Designing a minibinder for a nuclear transport factor 2 family protein

The target, a nuclear transport factor 2 family protein from Acidimicrobiia: MGETIMEHPHVAILRTVVNAFRERDWDTVYQYWTDDLVIHYDGASPVAGSYRGRDEIMTMMNKIDDLTDGTFQVEIHDILGNDEHGIILYHEHAVRNGRRFDWNQIGIYHFRDGKFSEVWLHPTNQAEFDEFMSEPKEAHQ

The starting binder, 67 residues long: SEEQRAVRLTVLRILLEFLQDAEQGKIVFAVSPDSREEVAEILRRAIEQIELELTKEEVERVRKEVQ

The site lies mostly on the target's strands, where hydrophobic L80, I87, L89, I106, I108 and W120 sit among polar residues such as H40, D42, H77 and D78. The binder meets it with two helices and the loop between them.

Every structure and outcome here is computed, and none is measured. Each mutant is made from the running best, initially the starting design, and all substitutions are in the binder.

True or false: the E3D and I14K mutant is predicted to outperform the running best? False, they tie. On helix 1, position 3 has no steady target contact either way. Lysine keeps the isoleucine's contacts with target I108 and W120, perhaps through its hydrocarbon stem, but loses target H85.

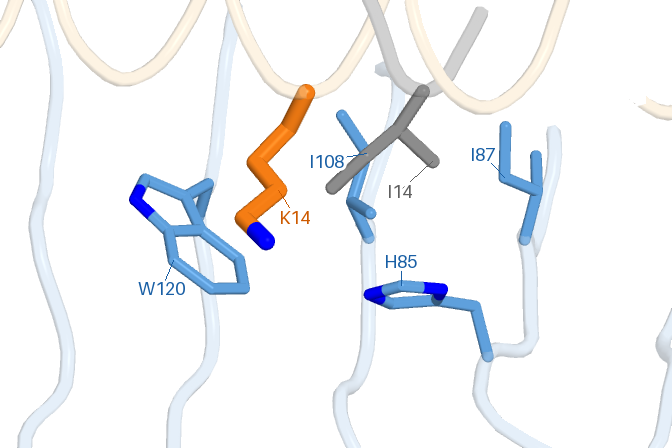
I14K beside target H85, I87, I108 and W120, with the old side chain gray, the new one orange and target residues blue. Only one of the repeated predictions is pictured each time, with dashes for its possible hydrogen bonds; only those that persist from model to model count as bonds in the text.

Does E38L make this a better binder? No, it is predicted to be no different. The helix 2 glutamate touches and hydrogen-bonds to target H77. Leucine keeps only the touch, suggesting that the bond is dispensable.

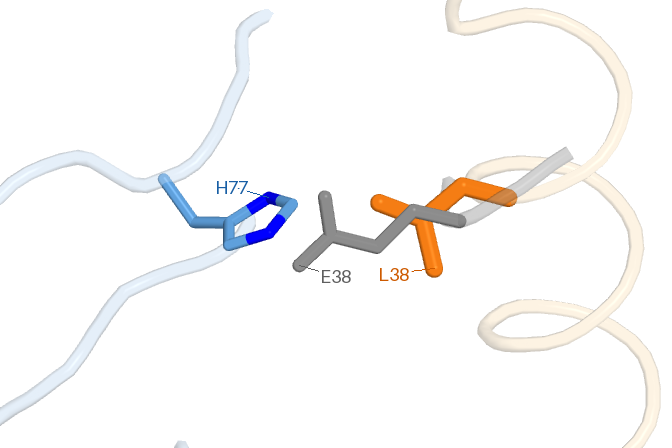
E38L beside target H77.

Is F18Y predicted to strengthen or weaken binding? Neither; it stays about the same. The helix 1 phenylalanine nestles against target L80, G81, N82, H85, G86 and I87. Tyrosine loses G86 but keeps the rest, and hydrogen-bonds to the backbone of N82 and H85. Its similar ring probably does the same job.

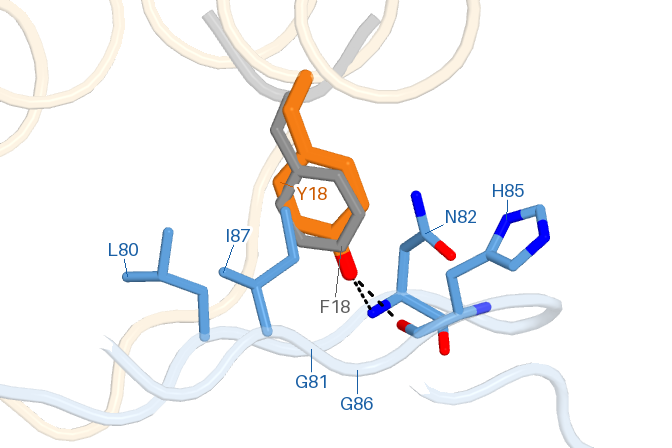
F18Y among target L80, N82, H85 and I87.

May I ask whether R8S with I14W reduces the binder's hold? Yes, the predicted hold is reduced. On helix 1, serine replaces the arginine's salt bridge to target D42 with hydrogen bonds, while tryptophan keeps the isoleucine's partners and adds target H110. The binder shifts, and its Q4 loses a hydrogen bond to the backbone of target G43. Either the lost charge or the added bulk could be responsible.

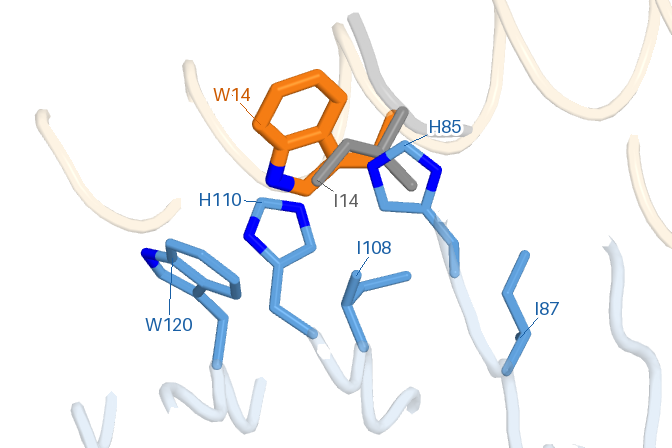
I14W beside target H85, I108, H110 and W120.

What is the expected outcome of F18H with I27R? Binding is likely to be severely impaired. Histidine replaces the well-surrounded phenylalanine, and arginine replaces a loop isoleucine that only grazes target L80 and G81. The mutant cannot be placed reliably on the target, so no contacts are available to explain the drop.

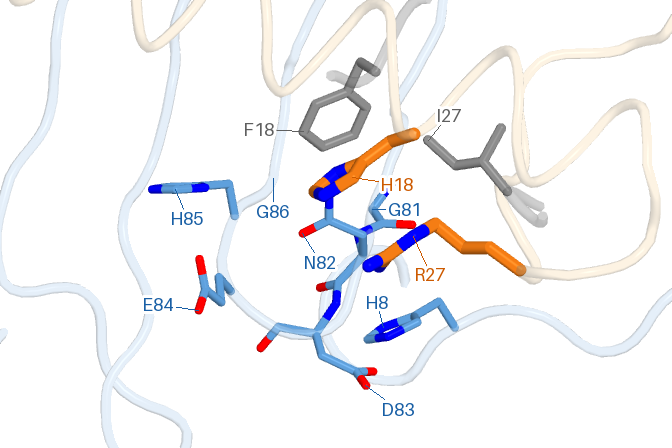
F18H and I27R laid onto the earlier design's pose, near target H8, G81, N82 and H85.

If the F18H and V31R mutant were built, would it beat the running best? Probably not; it is predicted to fall short. The loop arginine adds a salt bridge and a backbone hydrogen bond to target D78, which valine simply touches. Histidine, however, retains only target L80 and I87. Its smaller, more polar ring is a plausible cause, though neither substitution is tested alone.

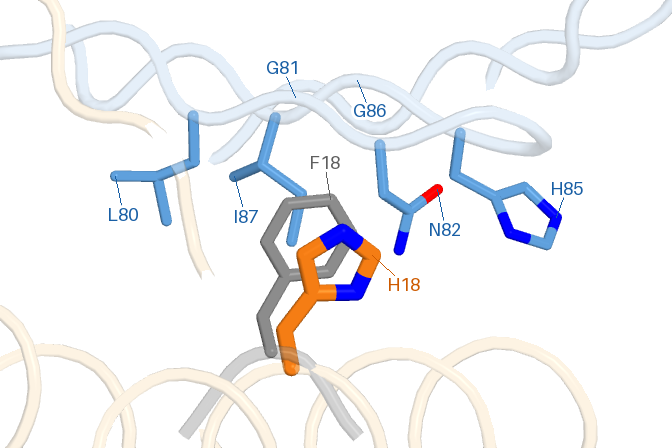
F18H among target L80, N82, H85 and I87.

True or false: V7N with S32N is predicted to outperform the running best? True, and this mutant becomes the running best. On helix 1, valine rests against target H40, whereas asparagine touches and hydrogen-bonds to both H40 and W120. Loop position 32 has no steady contact before or after. Binder E3 also gains a hydrogen bond to target S50 and a salt bridge to target R52. An amide suits the ring nitrogens of histidine and tryptophan, which points toward V7N, but the gain belongs to the pair and both carry forward.

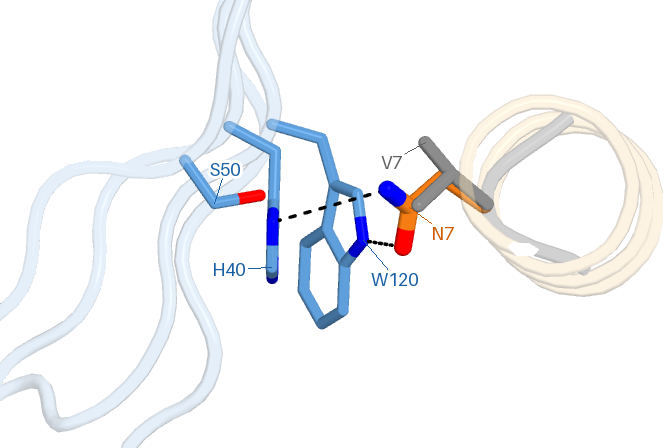
V7N beside target H40, S50 and W120.

Do V31N and I50S make a better binder? No, the prediction is about level. In the loop, asparagine trades the valine's packing against target D78 for a backbone hydrogen bond to it and a hydrogen bond to target R15. On helix 2, serine loses the isoleucine's contact with target H122. The effects may cancel, or both may be small.

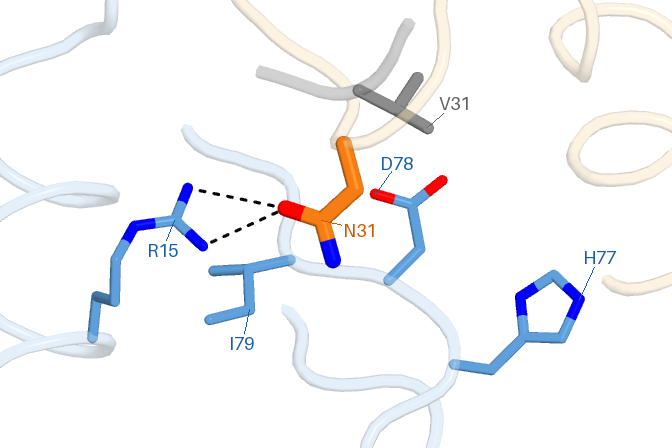
V31N beside target R15, H77, D78 and I79.

Is V11I with I14V predicted to strengthen or weaken binding? Neither; it changes little. On helix 1, the larger residue at 11 keeps target I108 and W120 and adds H122. The smaller one at 14 keeps target H85 and I108 and exchanges W120 for I87. The hydrophobic patch seems similarly covered either way.

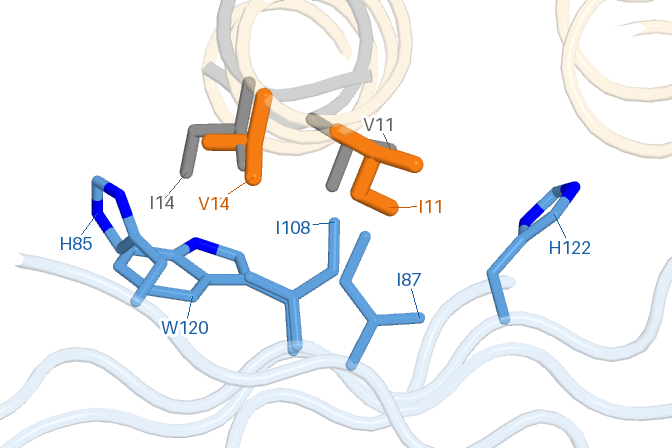
V11I and I14V against target H85, I87, I108, W120 and H122.

Does I50G loosen the binder's hold? Yes, the modelled hold is reduced. Contact with target H122 disappears, binder V39 leaves target L80, and binder I42 leaves target L89, although new hydrogen bonds form elsewhere. The earlier serine mutant also loses H122 yet ties, so that loss alone is an incomplete explanation. Flexible glycine may unsettle helix 2 at this position.

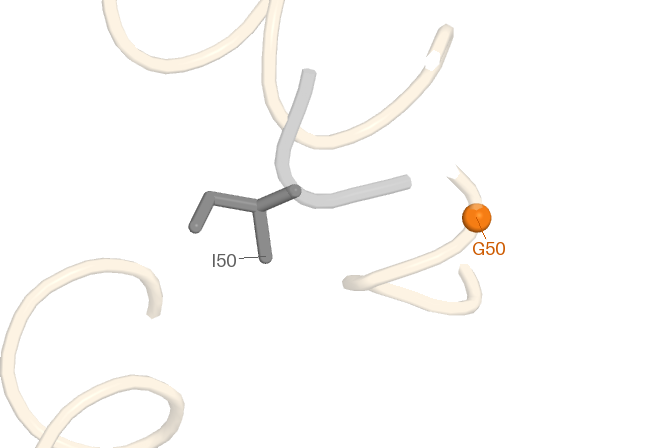
I50G with the old binder laid onto the new pose and no target residue close enough to draw.

What is the expected outcome of I42V? Binding is likely comparable to the running best. The shorter helix 2 side chain still reaches target L89, so the extra carbon appears unnecessary. Binder Q49 also picks up target T124.

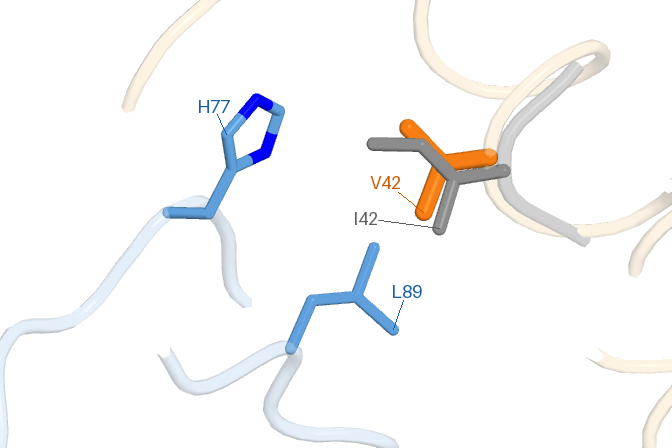
I42V beside target H77 and L89.

If F18D were built, would it beat the running best? Probably not; it is predicted to fall far short. Aspartate hydrogen-bonds to target N82 and H85 but gives up all the ring's packing, including that against target L80 and I87. A small, charged group appears poorly suited to this partly hydrophobic spot.

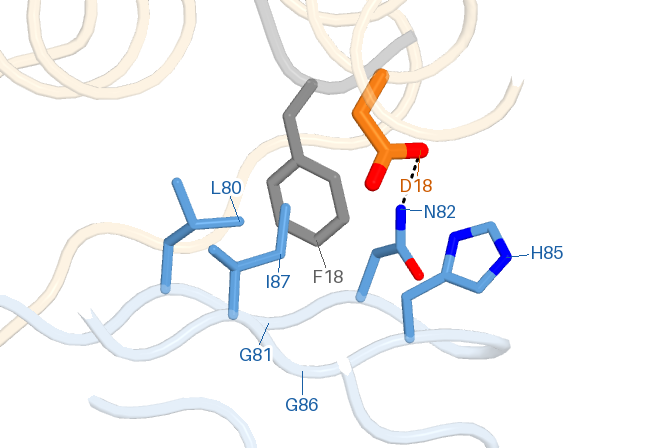
F18D among target L80, N82, H85 and I87.

True or false: A46G is predicted to outperform the running best? True, and it joins V7N and S32N in the new running best. The helix 2 alanine presses against target I106, while glycine only brushes I106 and T124. Elsewhere, binder I27, V28 and V39 gain contacts with target L80, M6 and L89, respectively. Removing the methyl group may let the binder settle more closely, though the local contacts alone do not explain the gain.

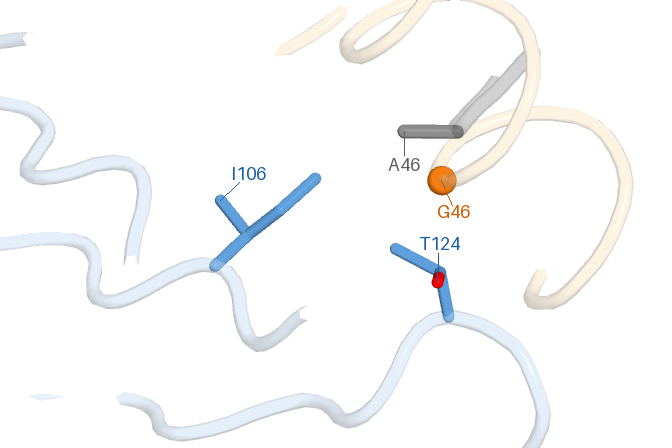
A46G beside target I106 and T124.

Does V28P make this a better binder? No, predicted binding is much the same. The loop valine lies against target I5, M6 and E7, whereas proline meets target H8 instead. This edge of the site seems to accept either arrangement.

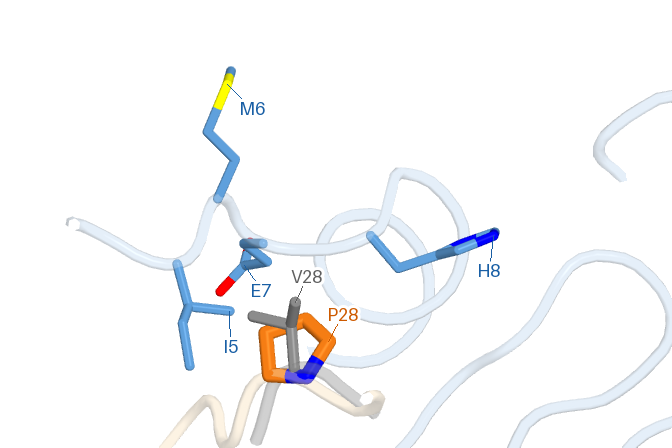
V28P beside target I5, M6, E7 and H8.

Is F18L predicted to strengthen or weaken binding? It is predicted to weaken it greatly. Leucine keeps target I87 but loses L80, G81, N82 and H85. Binder V28 also loses target M6, and binder Q49 its hydrogen bond to the backbone of target Q126. Hydrophobicity alone apparently cannot replace a broad, flat ring.

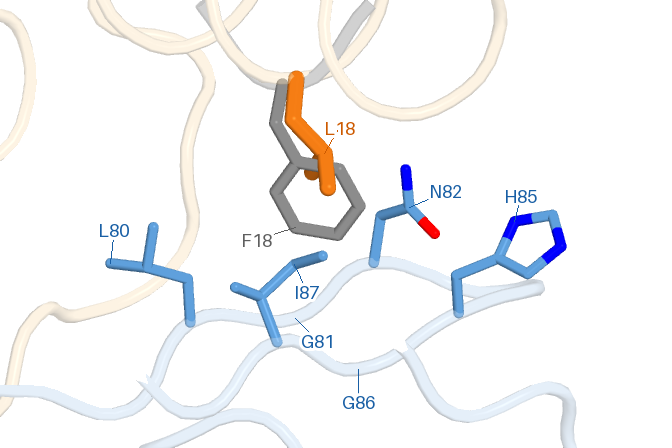
F18L among target L80, N82, H85 and I87.

And does I42L reduce the binder's hold? No, the predicted hold is essentially unaffected. On helix 2, leucine touches target H77 and L89 just as isoleucine does, consistent with their similar size and chemistry.

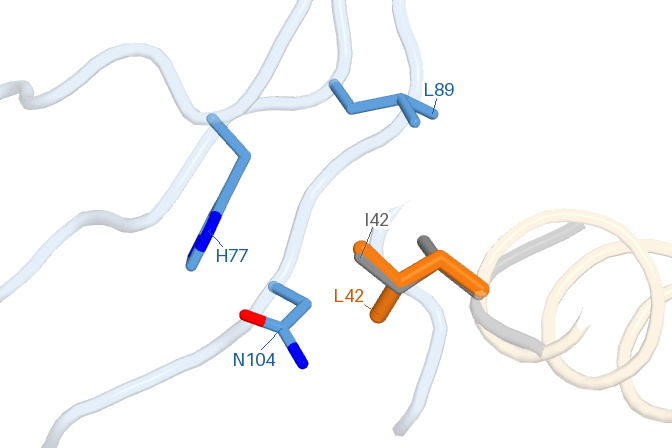
I42L beside target H77, L89 and N104.

Which design is best overall? It carries V7N, S32N and A46G, has a confidently modelled interface, and is predicted to bind far better than the start: SEEQRANRLTVLRILLEFLQDAEQGKIVFAVNPDSREEVAEILRRGIEQIELELTKEEVERVRKEVQ

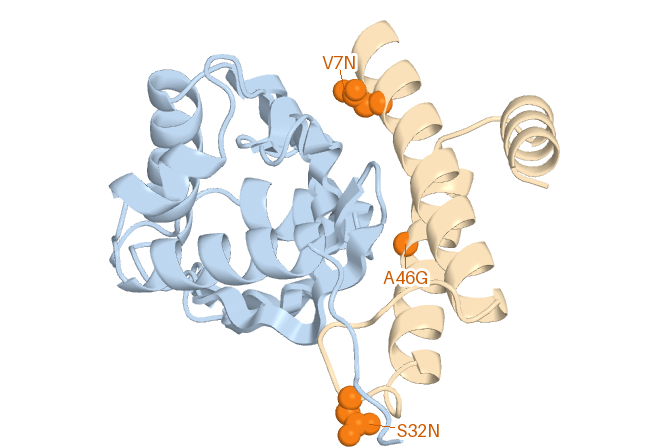
The whole final complex, with the target pale blue, the binder pale orange and side chains that differ from the start as orange spheres.

What does this target want from a binder? Most clearly, the predictions favor a large aromatic ring at binder position 18, against target L80, G81, N82, H85 and I87. Phenylalanine and tyrosine both serve. Along helix 1, they favor asparagine at 7, tested only with S32N, bonding to target H40 and W120. The best design also keeps binder R8 paired with target D42, and medium-sized hydrophobic residues at 11, 14 and 15 over target I108.

On helix 2, the predictions favor glycine over alanine at 46 and accept isoleucine, valine or leucine at 42, against target L89. They argue against aspartate, leucine and probably histidine at 18, glycine at 50, and R8S combined with I14W. Added hydrogen bonds do not reliably improve predicted binding, especially where they come at the cost of packing.